The target was a NUDIX domain-containing protein from Actinomycetota.

Target sequence: MRVASLPAVSISPPLRGGKQIIPRPAGTRPGGPAPWRHLGEDDRVLDPVWVRERCLLLQPPLGVPAALVDARPAAVLVALFPEDGETHLVLMKRPESAPSHKGEISFPGGNRSSNDSNLRETALREAHEEVGIRPESVEVLAELPTIGTVKGAFAITPFVGFISQRPPLLPDPREVEEVFTVALSELLHPETWHSERWDLWGEEFDMSFYLLENETVWGATARILTGLLDALTSL

Starting minibinder sequence: SEDENETEEEGLEKFMEFVEEKLEEFVEEFLEEDEKESEFEKKYEEMAELVPQMNGNYKGLSEEEKTSVFETLFNLII

Structure prediction before any mutation:
């Protein structure tokens, strides 16, 4: 856990969502309620075996959306594992020295390399390089729909992977400032998630935000999380 | 201080100067020589379009706050 870089005589606990300033477009409106708003506390604890089985039933996407055909391809690994009777996933924080996405919270992942035979290999290779997850420990359960970044420069295809136990996590400090894990029940918590409607460049965007203890997850990562959690909590 | 009397327009102009500086650093550090001028111009134009659409308060921002806002907005355009 990184406390703010500012010196202090007494350090207060971090505020929910952390210190990142995320300006909102003029005319930003509240979004709708959480898709999982009907779940009580006990029902937000998602059993890992059940989650694995549910992910295996997800329908593969029908292809890359036409708007993203020319976007640069990237892949991420949504690495799920059991811990303390519930499902957790792996997230990382980009370092301040990164060329882009400085300080952003994301899944392990990156751009497709010429040596990757497909995006699934991209996701596994990047997760290994960045946080030490061994590809052979990951059962890939599903491919989720490809999403674009807000301007559409990148097309991100997420792969859901299951690891039978908490993986050893070995962050590469050149790529990762911090790696951490979060329970799905924390992501589903009513105080964690909200959505907003943004108008940018003449288009409307449905923006998801996860206000964690010391960080806000938003952007593409939050969109992927919201889609997965909606799928897992819908009957 | 003089920053307390800063107009919104002055705050925006100062922030755009900061954006230009940060984009110069980005292109110099991370891009190939033949990409620098075109990518700088493209990104500067994208930021100049984006920044006025944001409801952000650009007046009196500290260097840390300007960095945080810049990175958020830069991540929206890349």
């Amino acid at each position: 856990m990184r406390v703010a870089s500012l010196p202090a005589v007494s350090i207060s606990p971090p505020l929910r969502g952390g210190k990142q300033i995320i300006p909102r477009p003029a005319g930003t409106r509240p979004g709708g309620p959480a898709p999982w708003r009907h779940l009580g506390e006990d029902d937000r604890v998602l059993d890992p075996v059940w989650v694995r089985e549910r992910c295996l039933l997800l329908q593969p996407p029908l292809g890359v959306p036409a708007a993203l055909v020319d976007a640069r391809p990237a892949a991420v690994l949504v690495a799920l594992f059991p811990e303390d009777g519930e499902t957790h996933l792996v997230l990382m924080k980009r370092p301040e020295s990164a060329p882009s996405h400085k300080g952003e919270i994301s899944f392990p992942g990156g751009n497709r390399s010429s040596n990757d035979s497909n995006l699934r290999e991209t996701a596994l290779r990047e997760a290994h390089e960045e946080v030490g997850i061994r590809p052979e420990s990951v059962e890939v359960l599903a491919e989720l729909p490809t999403i674009g970044t807000v301007k559409g420069a990148f097309a991100i295809t997420p792969f859901v992977g299951f690891i039978s136990q908490r993986p050893p996590l070995l962050p590469d400090p050149r790529e990762v400032e911090e790696v951490f894990t979060v329970a799905l029940s924390e992501l589903l918590h009513p105080e964690t998630w909200h959505s907003e409607r943004w108008d940018l460049w003449g288009e409307e965007f449905d923006m998801s935000f996860y206000l964690l203890e010391n960080e806000t997850v938003w952007g593409a990562t939050a969109r992927i999380l919201t889609g997965l959690l909606d799928a897992l909590t819908s009957l | 201080s003089e920053d307390e009397n800063e107009t919104e327009e002055e705050g925006l102009e100062k922030f755009m100067e900061f954006v230009e500086e940060k984009l110069e650093e980005f292109v110099e550090e991370f891009l190939e020589e033949d990409e620098k001028e075109s990518e700088f111009e493209k990104k500067y134009e994208e930021m100049a379009e984006l920044v006025p659409q944001m409801n952000g308060n650009y007046k009196g921002l500290s260097e840390e706050e300007k960095t945080s806002v810049f990175e958020t907005l830069f991540n929206l355009i890349i």

All structures and binding effects here are model predictions, and experiments might show something different.

In round one, N55K/E71F/T72N greatly weakened predicted affinity for the target. In the starting binder, Asn55 had made a backbone hydrogen bond with target Arg24, and Glu71 had rested against target Lys102. Binder Thr72, on helix 3, had hydrogen-bonded to the target's Gln20 and Ile21 while touching its Ile22, Pro23 and Trp218. Asparagine lacks threonine's methyl group and may have suited that spot poorly, but the variant could not be placed reliably.

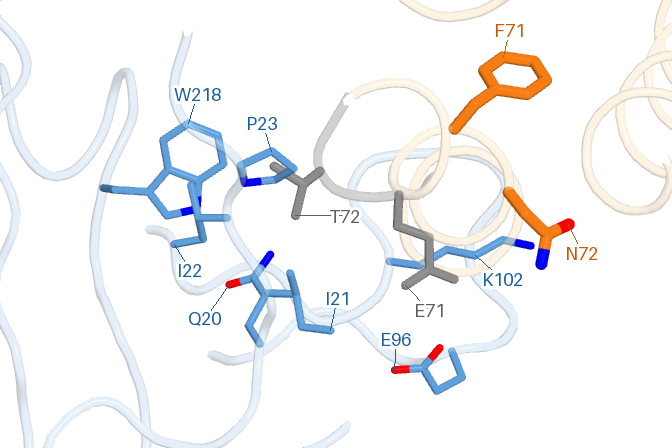
T72N/E71F overlaid on the earlier pose near target Ile21, Glu96 and Trp218, with old side chains gray, new ones orange and target residues blue. Throughout, dashed lines are the polar contacts of just the one model drawn; the description keeps to bonds found in a majority of the models.

Round two, Q53G/E71N, brought a steep decline in predicted affinity from the working design, still the starting sequence. Binder Gln53, on helix 2, had lain against target Leu200 and hydrogen-bonded to the target backbone at Ala26 and Trp201. Glycine removes the side chain and tends to loosen helices. That could have mattered, though with no trustworthy complex I could not separate it from the mutation at 71.

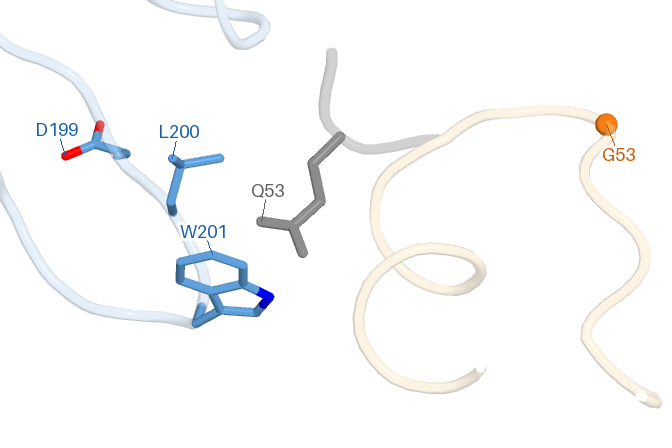
Q53G overlaid on the earlier pose beside target Asp199, Leu200 and Trp201.

With F30T/M54W/L76M in round three, the modelled association seemed to deteriorate. Binder Thr30 still touched target Pro99, and the larger Trp54 reached out to target Trp198 and Leu200. Binder Met76 gained a backbone hydrogen bond with target Lys151 but lost leucine's contact with target Trp218. Perhaps that loss outweighed the gains.

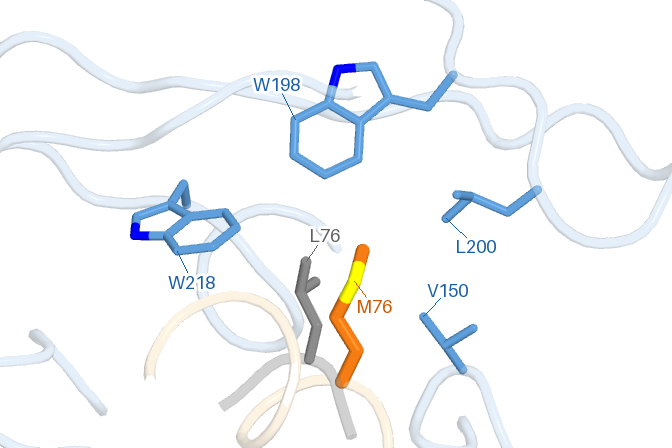
L76M among target Val150, Trp198, Leu200 and Trp218.

In round four, E71L/T72I/L76F was predicted to weaken affinity sharply, and no dependable binding arrangement emerged. All three put hydrophobic side chains on the binder's helix 3. Isoleucine lacks the hydroxyl that Thr72 offered for hydrogen bonding, and phenylalanine may have been too bulky where Leu76 had fitted among target Val150, Trp198 and Trp218.

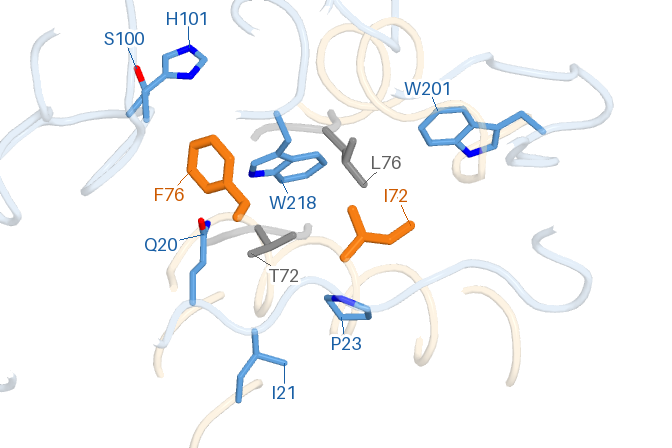
L76F/T72I overlaid on the earlier pose near target Gln20, Ile21, Trp201 and Trp218.

For round five, L50P/E64D/E65K, computed affinity fell far below that of the working design. Binder Leu50 had leaned on target Leu200 and Trp201, and binder Glu65 on target Ile21, while position 64 had no lasting contact. The variant's placement was uncertain, but I suspected the proline, which cannot donate the backbone hydrogen bond that helix 2 would normally use.

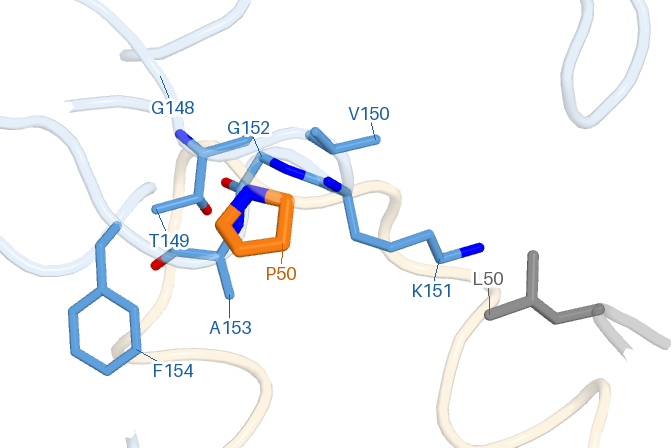
L50P overlaid on the earlier pose, with target residues Gly148 through Phe154.

With Q53F/N55H in round six, the predicted association appeared to weaken. Binder His55 preserved the backbone hydrogen bond to target Arg24. Binder Phe53 lay against target Pro25 and Leu200 but gave up glutamine's hydrogen bonds, and neighbouring helix 2 residues lost some packing. A new salt bridge from binder Glu46 to target Lys151 apparently did not compensate.

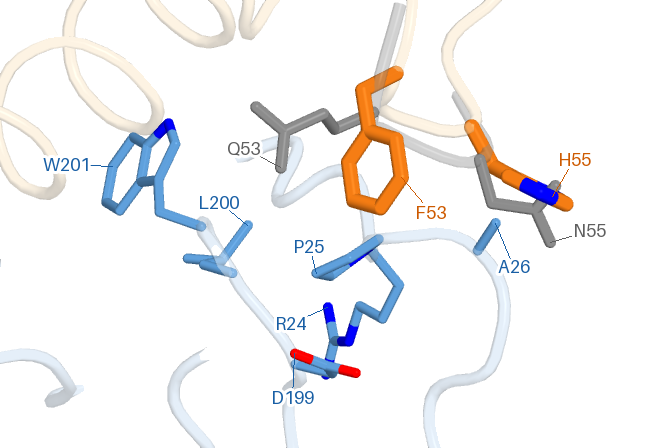
Q53F/N55H near target Arg24, Pro25, Ala26, Leu200 and Trp201.

Round seven's F30V/M54Y/I78N lowered predicted affinity. Binder Val30 stayed against target Pro99, and Tyr54 added target Leu200 to methionine's contacts. At the binder's C-terminus, Asn78 only grazed target Ser100 and His101, where isoleucine had sat firmly. The looser tail or the bulkier ring at 54 could have been responsible.

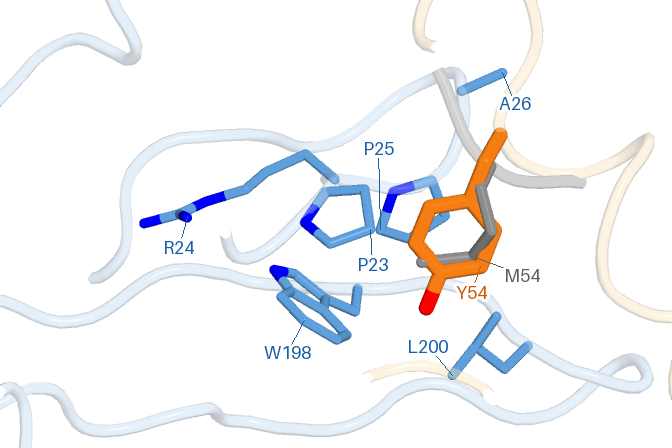
M54Y near target Pro23, Arg24, Pro25 and Leu200.

Round eight, F30I/M54I/E65W, marked a large drop from the working design in expected affinity. Binder Met54, in a loop, had lain along target Pro23, Arg24 and Pro25, and isoleucine, branched near the backbone, might have followed that surface less easily. The other mutations altered residues facing target Pro99 and Ile21, and without a reliable complex the cause stayed open.

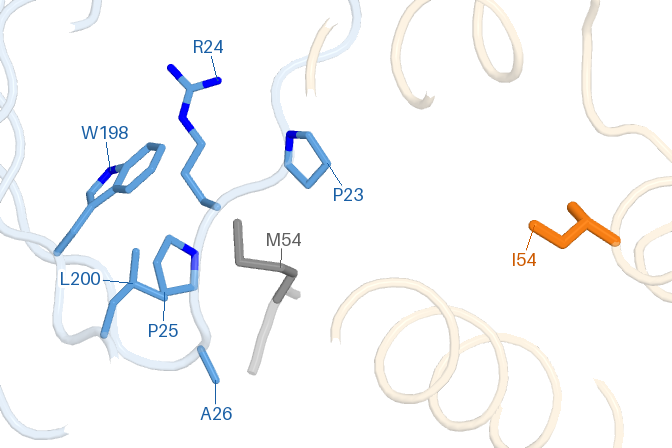
M54I overlaid on the earlier pose beside target Pro23, Arg24 and Pro25.

With E49S/N75H in round nine, the modelled association seemed to deteriorate badly, leaving no convincing placement. Binder Glu49 had touched target Trp201, while binder Asn75 had hydrogen-bonded to the backbone of target His101 and rested on target Glu104. Histidine is also polar, but its ring may not have reproduced the small amide's geometry.

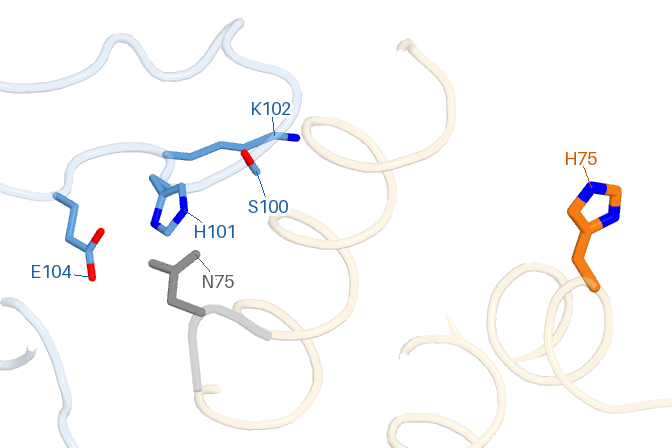
N75H overlaid on the earlier pose beside target Ser100, His101, Lys102 and Glu104.

In round ten, S68R/T72W/I77D greatly reduced predicted affinity. Binder Ser68 and Thr72 had both hydrogen-bonded to the backbone of target Ile21, a close approach that probably left little room for arginine or tryptophan. Binder Asp77 also put a charge where isoleucine had met target Lys151 and Trp201. The new contacts were too uncertain to read.

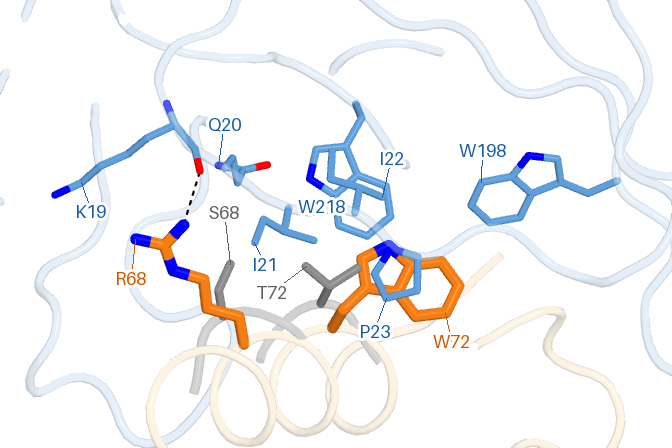
T72W/S68R near target Gln20, Ile21, Pro23 and Trp218.

Round eleven, L31S/E71N/I78T, improved on the working design in predicted affinity. Binder Glu71 had sat close to target Glu96, negative beside negative; Asn71 hydrogen-bonded to it instead and kept its contact with target Lys102. Binder Thr78 touched target Ser100 but no longer His101, and binder Ser31 made no lasting contact. Elsewhere, binder Phe74 reached target Ser100, while binder Ile77 left target Trp201.

Relief of charge repulsion was the likeliest explanation, although E71N was never isolated and had not rescued Q53G in round two. All three mutations were carried forward.

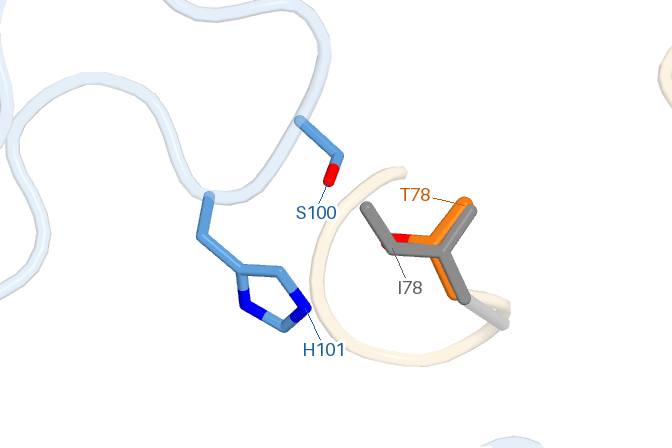
I78T beside target Ser100 and His101.

With S68T/N75L in round twelve, the computed association appeared to worsen severely, and the binder found no reliable position. Leucine's side chain could not replace the hydrogen bond from binder Asn75 to the backbone of target His101. Threonine kept a hydroxyl at 68, but its extra methyl might have crowded target Ile21.

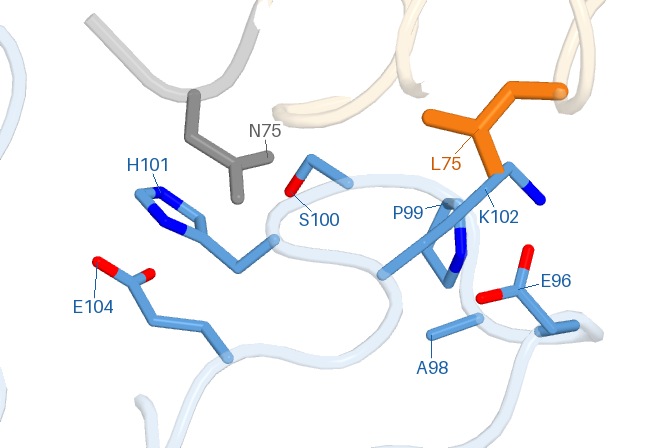
N75L overlaid on the earlier pose near target His101, Lys102 and Glu104.

In round thirteen, E39K/G56F strengthened predicted affinity. Binder Gly56, in a loop, had only brushed target Arg24, whereas Phe56 settled onto target Ile21 and Pro23. Covering that hydrophobic patch plausibly drove the gain, since binder Lys39 made no persistent contact, though its charge could have contributed. Binder Phe70 and Phe74 now met target Lys102, and binder Asn75 hydrogen-bonded to that lysine's backbone. Binder Phe30 and Phe74 let go of target Pro99 and Ser100, respectively. Both mutations joined the working design.

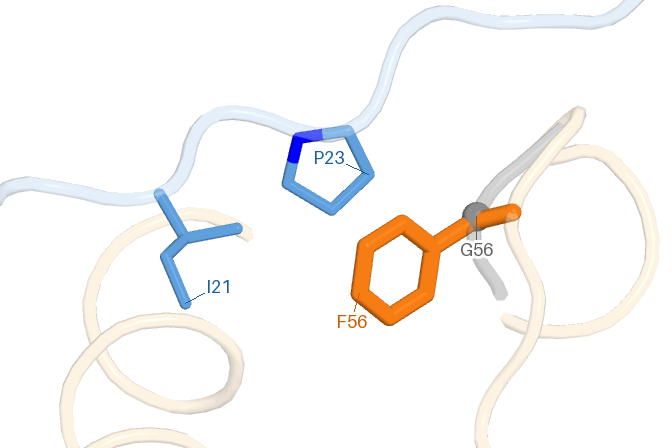
G56F beside target Ile21 and Pro23.

Round fourteen, E46D/Q53G, gave a steep decline from the working design in modelled affinity. Binder Asp46 lost a faint contact with target Lys151. Binder Gly53 kept the backbone hydrogen bond to target Ala26 but no longer touched target Leu200. The binder shifted, and its Asn55 lost the backbone bond to target Arg24, suggesting that glutamine's side chain had helped keep this stretch aligned.

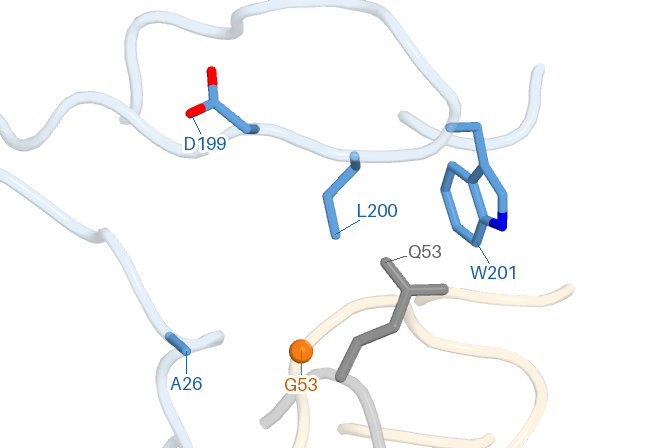
Q53G near target Ala26, Asp199, Leu200 and Trp201.

With S1D/S38A/V69T in round fifteen, the predicted association seemed to hold. Binder positions 1 and 38 had no regular contact with the target. Binder Thr69, shaped like valine but more polar, kept target Pro23 and lost Ile21. Binder phenylalanines traded contacts at target Lys102 for others along target Ala98 to Ser100, perhaps evening things out. The working design stayed unchanged.

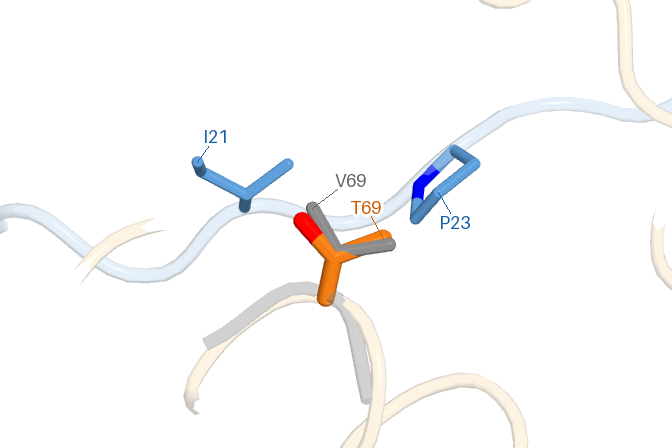
V69T beside target Ile21 and Pro23.

In round sixteen, Q53L/F56Y/N75R was predicted to weaken affinity greatly. Binder Asn75 had been hydrogen-bonding to the target backbone at His101 and Lys102, and arginine was probably too long for that job. But the binder also lost an amide at 53 and gained a hydroxyl at 56, and no credible complex was available to distinguish these effects.

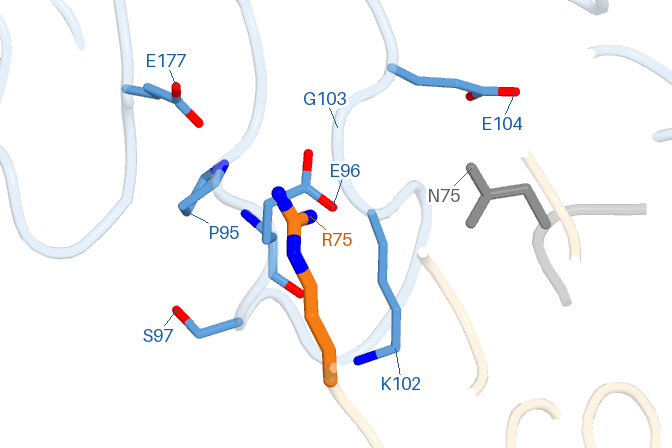
N75R overlaid on the earlier pose near target Glu96, Lys102, Glu104 and Glu177.

Round seventeen, M54Y/F56Y/L76K, fell far short of the working design in computed affinity. Both binder tyrosines retained their predecessors' contacts, and Tyr54 again reached target Leu200. Binder Lys76 kept target Val150 and Trp218 but lost Trp198. Pushing a charge into that hydrophobic pocket was probably costly, though M54Y had also appeared in round seven's decline.

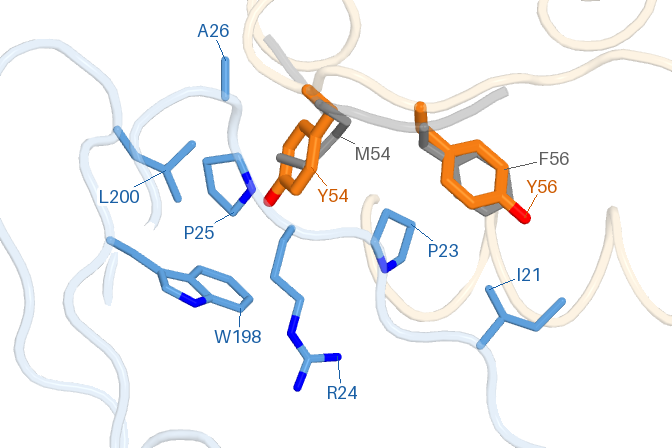
M54Y/F56Y near target Ile21, Pro23, Pro25 and Leu200.

With Q53E/L76V in round eighteen, the modelled association seemed to deteriorate sharply. Binder Glu53 lost glutamine's hold on target Ala26 and Leu200, and the shorter Val76 no longer reached target Trp198. The binder moved, its Ser68 losing packing against target Ile21 and its Asn71 the hydrogen bond to target Glu96. Either mutation might have unseated it.

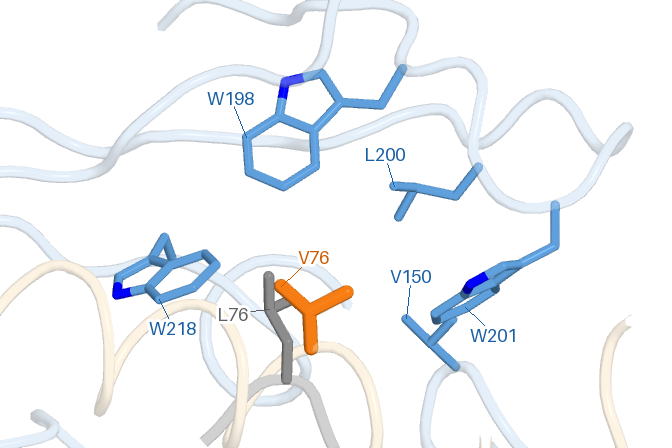
L76V near target Val150, Trp198 and Trp218.

The best design overall was therefore the one from round thirteen, carrying L31S/E39K/G56F/E71N/I78T. It was predicted to bind far better than the start, with a confidently modelled interface.

Final sequence: SEDENETEEEGLEKFMEFVEEKLEEFVEEFSEEDEKESKFEKKYEEMAELVPQMNFNYKGLSEEEKTSVFNTLFNLIT

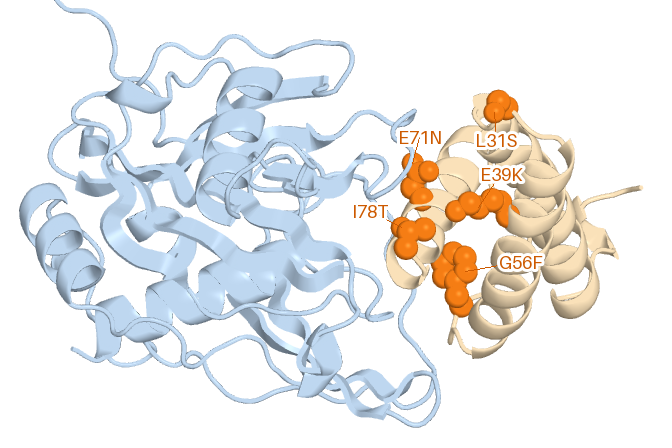
The whole final complex, with the target pale blue, the binder pale orange and side chains that differ from the start as orange spheres.

So what did this target want? Mutations always came in groups, so preferences at single positions remained inferences. The predictions favored hydrophobic cover for the target's stretch from Ile21 to Pro25, supplied by binder Met54, Phe56 and Val69, with threonine tolerated at 69. They also favored leucine at binder position 76, where it reached target Val150, Trp198 and Trp218 together.

Around that packing, they favored neutral polar side chains of the right length: binder Ser68 and Thr72 against the backbone of target Ile21, binder Asn75 against the backbone of target His101 and Lys102, and binder Asn71 facing target Glu96. Binder Gln53 lay on target Leu200, while the binder backbone at 53 and 55 paired with target Ala26 and Arg24.

The predictions argued against a negative charge beside target Glu96 and, on the binder, against proline in helix 2, bulk at 68 or 72, and replacing Gln53, Met54, Asn75 or Leu76. They favored adding a ring where a hydrophobic patch lay open, while preserving the side chains that already fitted.